Antibody recognition of an ester cyclase from Kineococcus

A surface rich in carboxylates and exposed backbone is already well served by water, and a binder must repay the cost of displacing that water. This was the problem posed by a site on an ester cyclase from Kineococcus, where a polar helical face lay among acidic, glycine-rich loops.

Target sequence: MSTNQVSTPHQVSTLLQRFALDPWNTGDLDGLDETTGEGYVLRGEPGQGDGTLQDLKDTIATYRSAFPDLTMTVEETIAQDERLAYRWTMRGTHRGDFEGIAPTGRAVTFRGITIVHLCDGEVVEDRYESSSPSTQQQLTGS

Starting antibody Fv: VH: QVQLVQSGAEVKKPGSSVKVSCKASGGGFGNKLFSWVRQAPGQGLEWMGSINYRFGVVNYAQKFQGRVTITADESTSTAYMELSSLRSEDTAVYYCARGKNPFFGHWGQGTLVTVSS VL: DIQMTQSPSSVSASVGDRVTITCRASQGIIINLNWYQQKPGKAPKLLIYAASIRYSGVPSRFSGSGSGTDFTLTISSLQPEDFATYYCQQFITGRTFGQGTKVEIK

In silico complex, binder last:
């Protein structure tokens, strides 16, 4: 019953659609419930502590509320054993409040790599790295 | 997990000022917004302003611009709201609220400020 | 300023009833709308954010819908603990609450 790996290209594609693309691109957060397992952890920056599935939902809603046209594109994927890594780009336009910054009309672009760990085909750990300027830096020029 | 604890009730005279504090614990103070919302007796909710102190962003509702000052102290995880030139219609319960976004998912217990002669 | 108008101002209802509350914005706010529940003497509680997303711990009988200027909160089968005042709140620029809708026992 238990598996420690992603088995097929179809399984990878289905997972990415429901875990990443649908939540970020359409706001359908049910995909997160469908694809995450017991004990899901969103890994935080050092010193910030870890987040829950609700924290991920809140983050997606925060970004989609500020950037209603936000679109994630998956540029490439690598899957091995119990890990799936995907490199992504997100683009949007600042049309709603972001953390106190009123809409500026500025375009934003974020790039990163996310690595998820799977247990029985479900995401249980979520970590990403990005070199893009912070959202506030892109919106304020600072 | 996040807890917001506000300073105690106050009785003030017209023309004076009040400063209400809101201390966050459990979730850290970070780059999240603190917001202040008040409610006069029998009335609805009224947003006063918000602060993201990490980036120096403070927004005030137009009605309170010039009378309200919202500040925060990152080292103590505490936000403050000061309202000046108090009038009897400023009698209200003053709430602080916090979330990752302008969602008010966590609320303080409220601080009753009574303005009377 | 973006004004938020709720309808009705109050509703009398019985346990088990379906209750619908509407909120209209004076200009387009996309999906940047929250719903709160408040009981007497208590701080408000977030129910729905971003028009339709239930906050953690909120029962499934609460649902939100709408976009643009017209939004709806629905309680599918009213429970005794649901008698309260409900507020919508926009957050596209600044924050503005509706005037509230009181749900009371018939």
């Amino acid at each position: 019953m238990s598996t420690n790996q992603v088995s097929t290209p179809h399984q990878v594609s289905t997972l990415l659609q429901r875990f990443a693309l649908d939540p970020w691109n359409t706001g359908d957060l049910d995909g997160l419930d469908e694809t995450t397992g017991e004990g899901y952890v969103l890994r935080g920056e050092p010193g910030q502590g870890d987040g829950t599935l609700q924290d991920l939902k809140d983050t997606i809603a925060t970004y989609r509320s500020a950037f209603p046209d936000l679109t994630m594109t998956v540029e490439e994927t690598i899957a091995q054993d119990e890990r799936l890594a995907y490199r992504w780009t997100m683009r949007g336009t600042h049309r709603g409040d972001f953390e106190g910054i009123a809409p500026t009309g500025r375009a934003v672009t974020f790039r990163g790599i996310t690595i998820v760990h799977l247990c029985d085909g479900e995401v249980v750990e979520d970590r990403y790295e990005s070199s893009s300027p912070s959202t506030q830096q892109q919106l304020t020029g600072s | 997990q996040v807890q917001l604890v506000q300073s105690g009730a106050e009785v003030k005279k017209p023309g004076s000022s009040v400063k209400v504090s809101c201390k966050a614990s459990g979730g850290g103070f970070g780059n999240k917004l603190f917001s202040w919302v008040r409610q006069a007796p029998g009335q609805g909710l009224e947003w006063m302003g918000s602060i993201n102190y990490r980036f120096g962003v403070v927004n005030y509702a137009q009605k309170f611009q010039g009378r309200v000052t919202i500040t925060a102290d990152e080292s103590t995880s505490t936000a403050y709201m000061e309202l000046s030139s108090l009038r009897s219609e400023d009698t209200a319960v003053y709430y602080c609220a916090r979330g990752k976004n302008p969602f008010f998912g966590h609320w303080g217990q409220g601080t009753l400020v009574t303005v009377s002669s | 300023d973006i004004q938020m108008t709720q309808s009705p101002s109050s509703v009398s209802a019985s346990v088990g009833d379906r209750v619908t509350i509407t909120c209209r914005a004076s200009q387009g706010i996309i999906i940047n709308l929250n719903w709160y529940q408040q009981k007497p003497g208590k701080a408000p509680k977030l129910l729905i954010y971003a028009a339709s997303i239930r906050y953690s711990g909120v029962p499934s009988r609460f649902s939100g819908s709408g976009s643009g200027t017209d939004f709806t909160l629905t309680i599918s089968s009213l429970q005794p603990e649901d008698f309260a005042t409900y507020y919508c709140q926009q957050f596209i620029t600044g924050r503005t609450f509706g005037q509230g809708t009181k749900v009371e026992i018939k």

All structures and outcomes described here were predicted by computation, and none was checked by experiment. Binder residues carry H: or L: for the heavy or light chain, numbered sequentially along each, while target residues have no prefix. Each candidate was made from the best design so far, called the reference, and its mutations were kept only if it did better.

1. L:F91->N replaced a ring resting on S65, and L:T93->W enlarged a residue that grazed A102 and P103. In this model, the pair appeared to leave the antibody far worse at binding. No reliable pose emerged, so lost packing and added bulk both remained possible causes.

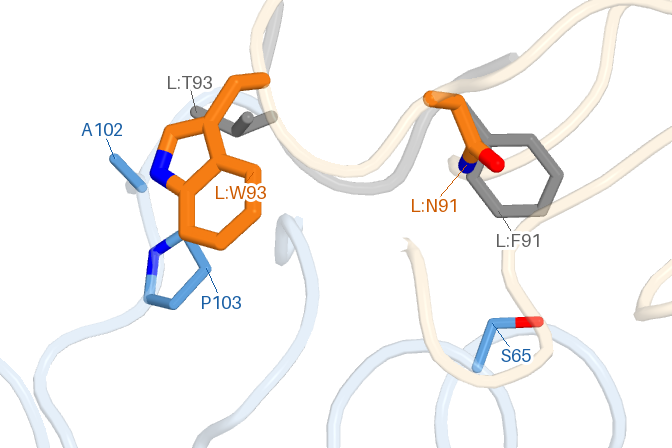
L:F91->N and L:T93->W are shown near S65, A102 and P103, with old side chains gray, new ones orange and target residues blue. Here and below, any dashes link polar atoms that lie close in one sampled model; the text goes by what most predictions agree on, which may be fewer bonds.

2. H:F29->Y altered a residue with no stable contact, and H:K100->Q replaced a lysine that lay against D58 and formed a salt bridge with D55. Predicted binding surpassed that of the reference, and both mutations were kept. H:Y29 settled against L42, G44, D50, G51 and D55, while H:Q100 stayed on D58 and hydrogen-bonded to T59. Either gain might have outweighed the lost salt bridge.

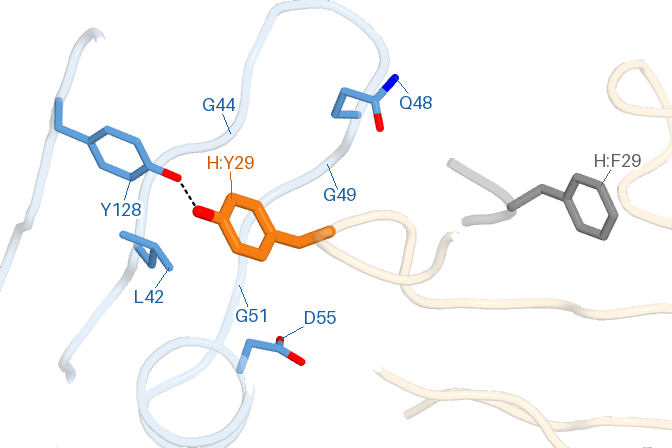
H:F29->Y is shown near L42, G44, G51 and D55, with the old binder laid onto the new pose.

3. H:Y29->S removed that ring, and H:R54->L changed a residue that only brushed Q48. In silico, the mutations were expected to lower affinity sharply. The complex could not be placed with confidence, although loss of the broad aromatic contact was a plausible cause.

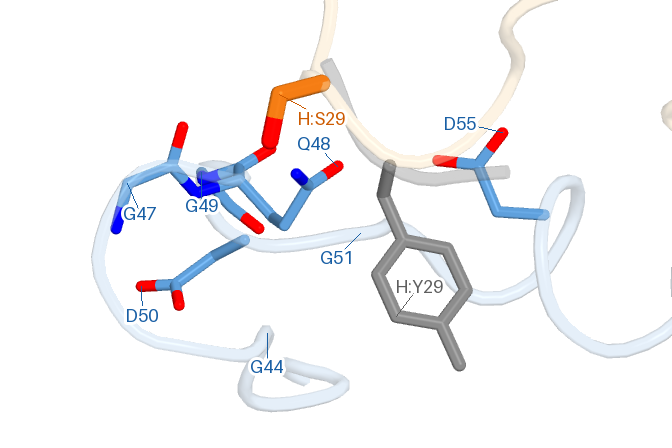
H:Y29->S is shown near G44, D50, G51 and D55, with the variant laid onto the earlier pose.

4. H:G105->R added a side chain where there had been no lasting contact, and L:I53->L reshaped one packed against L29. Computed affinity increased, and this candidate became the reference. H:R105 formed salt bridges with D55 and D58, whereas L:L53 scarcely reached L29. Charge pairing with the acidic helix seemed the likelier contribution, though it was not isolated.

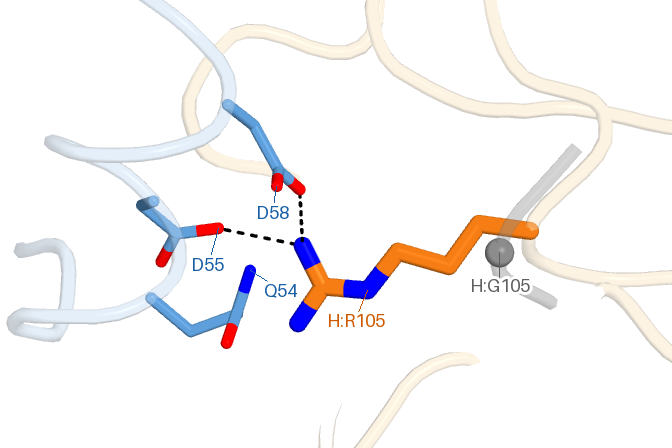
H:G105->R is shown beside Q54, D55 and D58.

5. H:Y29->D replaced the ring lying on L42, G44, Q48, D50, G51 and D55, while L:L53->I restored isoleucine near L29. The modelled antibody appeared to bind far worse. H:D29 held no steady contact, L:I53 only skimmed G27 and L29, and H:Q100 lost its bond to T59. A short carboxylate probably offered little packing and was repelled by D50 and D55.

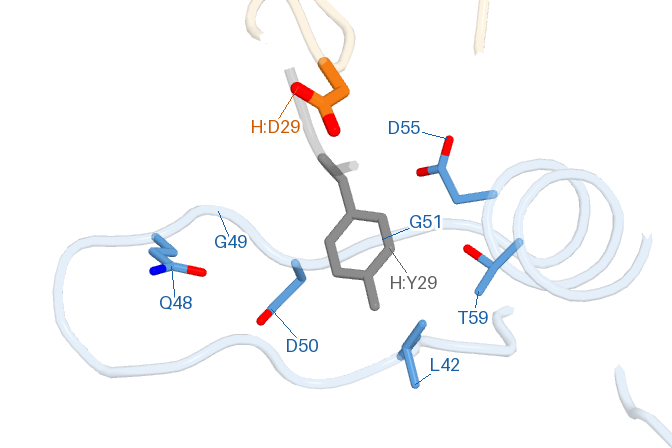
H:Y29->D is shown near L42, D50, G51 and D55.

6. L:Y49->R changed a framework tyrosine resting on A61. Predicted binding trailed far behind that of the reference, and no dependable pose was found. As the only mutation, it suggested that the ring provided a fit that positive charge could not replace, even on an acidic target.

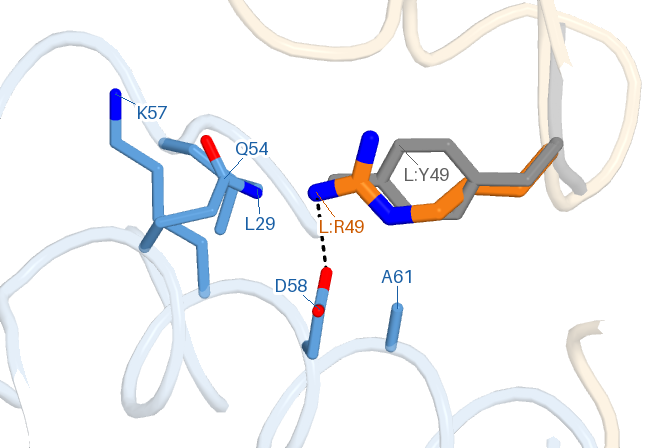
L:Y49->R is shown near Q54, K57, D58 and A61.

7. H:Y29->N removed the ring from the loop around G51, and H:N101->I replaced a residue bonded to T62 and D97 and touching E99. With them came L:Y55->K, at a contact with Q54, and L:I92->Y, at a backbone bond to D97. In silico, the set was expected to reduce affinity greatly. Without a trustworthy pose, the loss could not be apportioned.

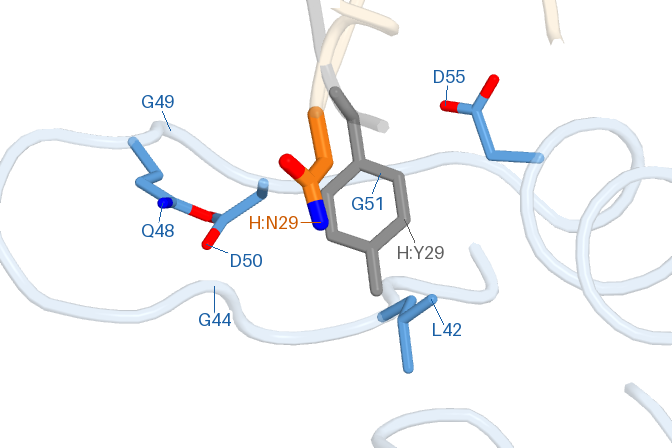
H:Y29->N is shown near L42, Q48, G51 and D55.

8. H:K32->N replaced a lysine that packed against E99 and formed a salt bridge with it. Computed affinity rose, and the mutation was carried forward. H:N32 made no steady contact itself, but H:N31 gained a hydrogen bond to D55, and H:N52 switched from the backbone of E99 to its side chain. The benefit was presumably indirect.

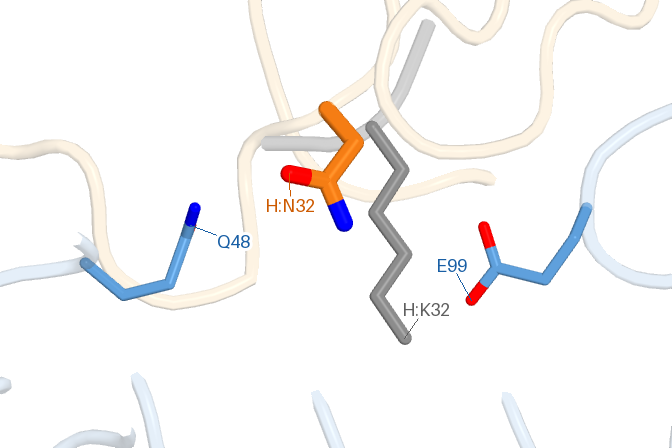
H:K32->N is shown with Q48 and E99.

9. L:I30->Q altered a contact with P68, and L:N32->S shortened a residue that touched S65 and bonded to its backbone. In this model, binding appeared no better or worse. L:Q30 kept P68 and bonded to the backbone of R95, while L:S32 nearly lost S65. Gain and loss may have cancelled.

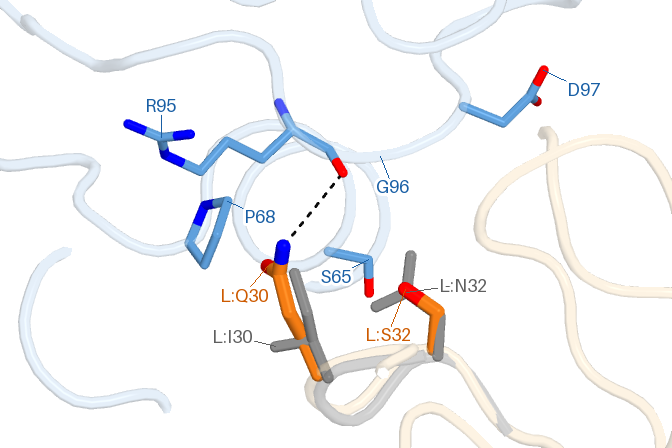
L:I30->Q and L:N32->S are shown near S65, P68 and R95.

10. H:R54->V replaced an arginine by then paired with E45, and L:I30->Y enlarged the residue on P68. Predicted binding resembled that of the reference. H:V54 had no stable partner, while L:Y30 covered both P68 and R95. Either the salt bridge was worth little or the added packing offset its loss.

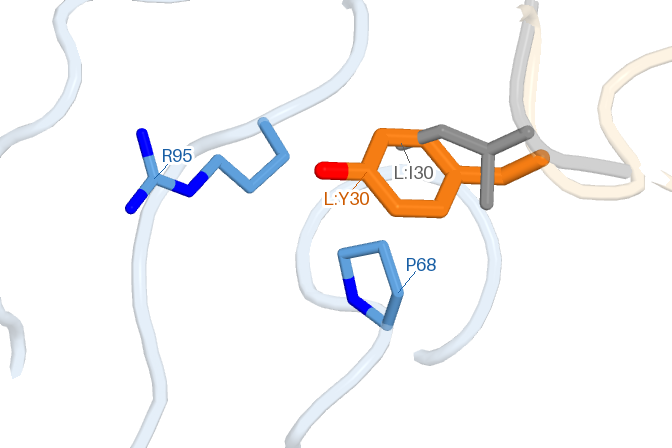
L:I30->Y is shown with P68 and R95.

11. H:P102->F replaced a proline on A61 and T62, and L:L53->I changed a leucine that just reached G27. In silico, the pair was expected to raise affinity, and both were retained. H:F102 lay on E99 and G100, L:I53 regained L29, and H:N32 and H:L33 engaged E99. Closer packing around that loop may have helped, although the two mutations were not separated.

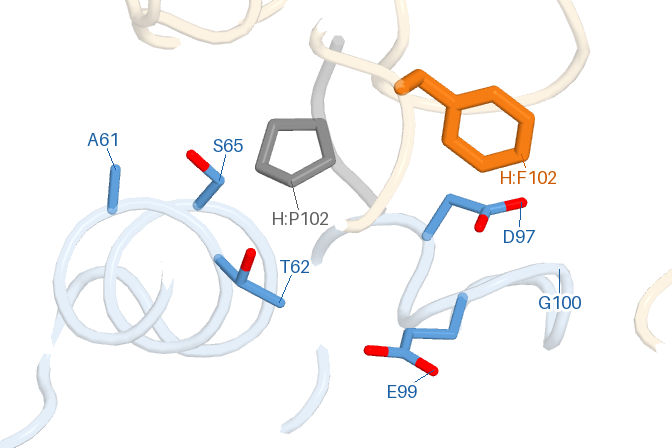
H:P102->F is shown near A61, T62, E99 and G100.

12. H:F103->T removed a ring from D58, A61 and T62, while L:N32->T, L:Y55->N and L:R95->Y altered the partners of S65, Q54 and D97, respectively. Computed affinity fell steeply. All four contacts faded or vanished, including the salt bridge to D97, so the damage may have been cumulative.

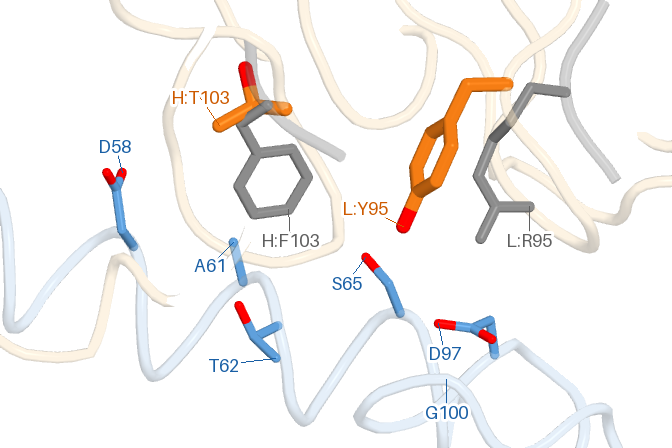
H:F103->T and L:R95->Y are shown near D58, A61, T62 and D97.

13. H:Q100->Y replaced a glutamine that lay on D58 and bonded to the T59 side chain and the backbones of D55 and T59. L:Y55->F took the hydroxyl from a ring on Q54. In the model, the antibody appeared much poorer at binding. H:Y100 packed along the helix and kept the side-chain bond but neither backbone bond, while L:F55 hardly met Q54. A bulky phenol probably could not stand in for the amide.

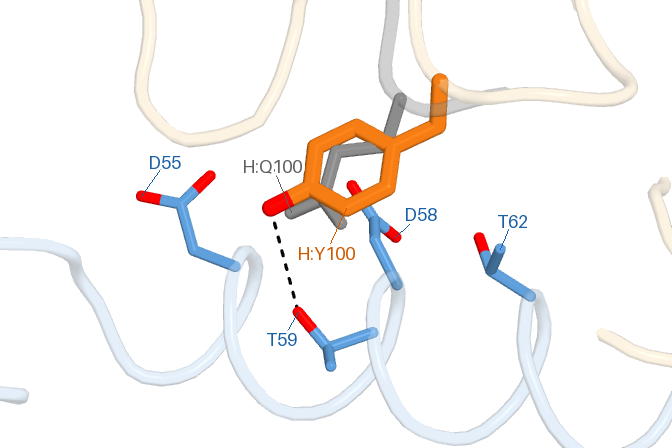
H:Q100->Y is shown with D55, D58, T59 and T62.

14. H:Q100->H changed the same glutamine, and L:I92->Y changed the residue whose backbone paired with that of D97. Predicted binding fell far short of that of the reference. H:H100 bonded to D55 but lost T59, whereas L:Y92 kept its backbone bond and added contacts with G96 and P103. This again pointed to the glutamine, without clearing L:Y92.

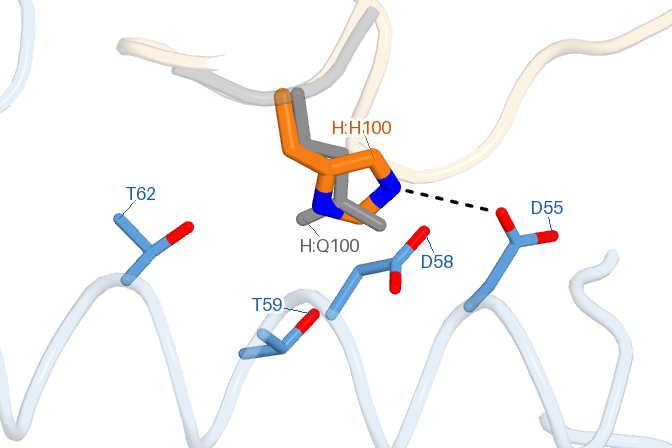
H:Q100->H is shown with D55, D58, T59 and T62.

15. L:I30->Y and L:Y55->P altered contacts with P68 and Q54, L:T93->S trimmed a residue grazing A102 and P103, and L:R95->P replaced a salt-bridge partner of D97. In silico, the set was expected to strengthen binding, and all four were adopted. L:Y30 spanned P68 and R95, the other three made little or no contact, and H:R105 gained Q54 while losing its bridge to D55. These contacts did not readily explain the gain.

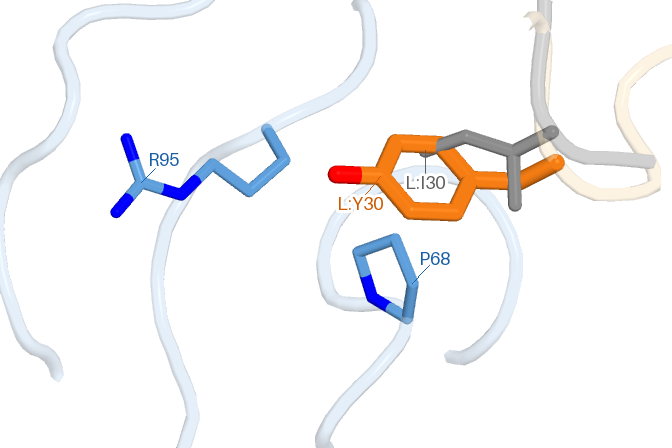
L:I30->Y is shown beside P68 and R95.

16. H:F55->L replaced a ring touching F98, I101 and Q136. Computed affinity was essentially maintained. Leucine kept I101 and Q136, suggesting that the contact with F98 added little.

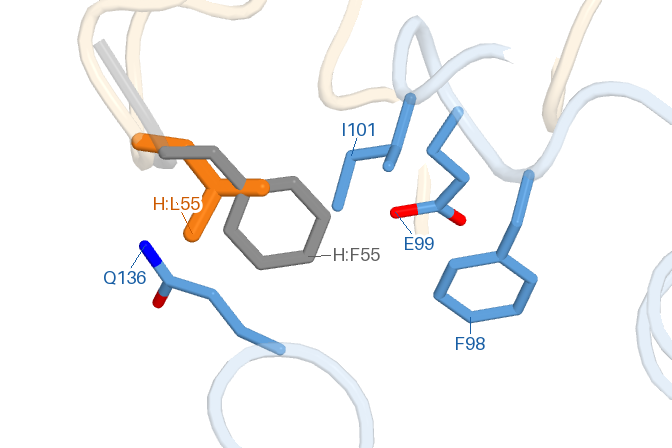
H:F55->L is shown near F98, I101 and Q136.

17. H:Y29->F removed the hydroxyl from the ring on L42, Q48, G51 and D55, and L:Y30->I shrank the residue on P68 and R95. In this model, binding appeared about unchanged. H:F29 covered L42, D50, G51 and D55, and L:I30 kept only P68. The ring at H:29 thus seemed to matter more than its hydroxyl, hinting that H:K100->Q had contributed to the second candidate's gain.

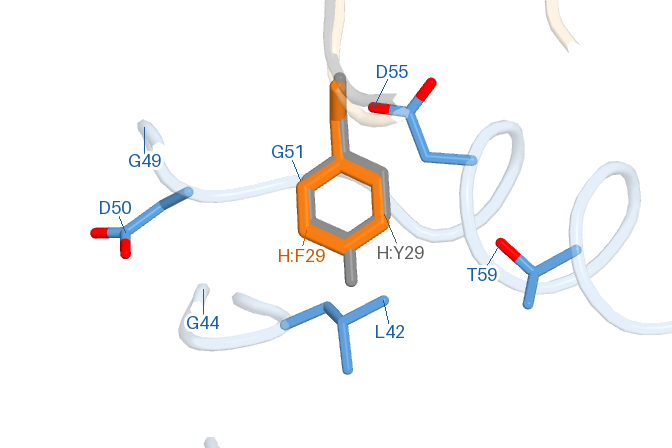
H:Y29->F is shown near L42, D50, G51 and D55.

The best design was the fifteenth candidate, which had a confidently modelled interface and was predicted to bind far better than the starting antibody.

Final sequence: VH: QVQLVQSGAEVKKPGSSVKVSCKASGGGYGNNLFSWVRQAPGQGLEWMGSINYRFGVVNYAQKFQGRVTITADESTSTAYMELSSLRSEDTAVYYCARGQNFFFRHWGQGTLVTVSS VL: DIQMTQSPSSVSASVGDRVTITCRASQGIYINLNWYQQKPGKAPKLLIYAASIRPSGVPSRFSGSGSGTDFTLTISSLQPEDFATYYCQQFISGPTFGQGTKVEIK

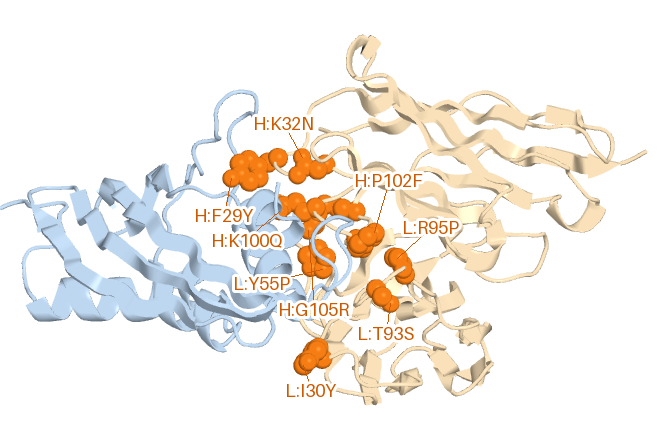
The final complex is shown with the target pale blue, the binder pale orange and side chains that differ from the start as orange spheres.

Along the helix from Q54 to S65, the predictions favored aromatic packing combined with well-placed polar groups. H:F103, L:Y49 and L:F91 supplied the rings, H:Q100 bonded to D55 and T59, and H:R105 paired with D58. Beside the helix, the patch around L42 and G51 was best served by tyrosine or phenylalanine at H:29.

On the loop from D97 to G100, they favored neutral hydrogen-bonding partners, namely asparagines at H:32, H:52, H:59 and H:101 and the backbone of L:I92, supported by packing from H:L33 and H:F102. There was more latitude at H:55 and L:30.

The predictions argued against small polar or acidic residues at H:29, rings at H:100, and loss of the aromatics that lay on A61 and S65, although only L:Y49 among these was tested alone. Nor did they reward positive charge for its own sake: on this acidic surface, arginine at L:49 and lysine at H:32 both fared worse than neutral residues.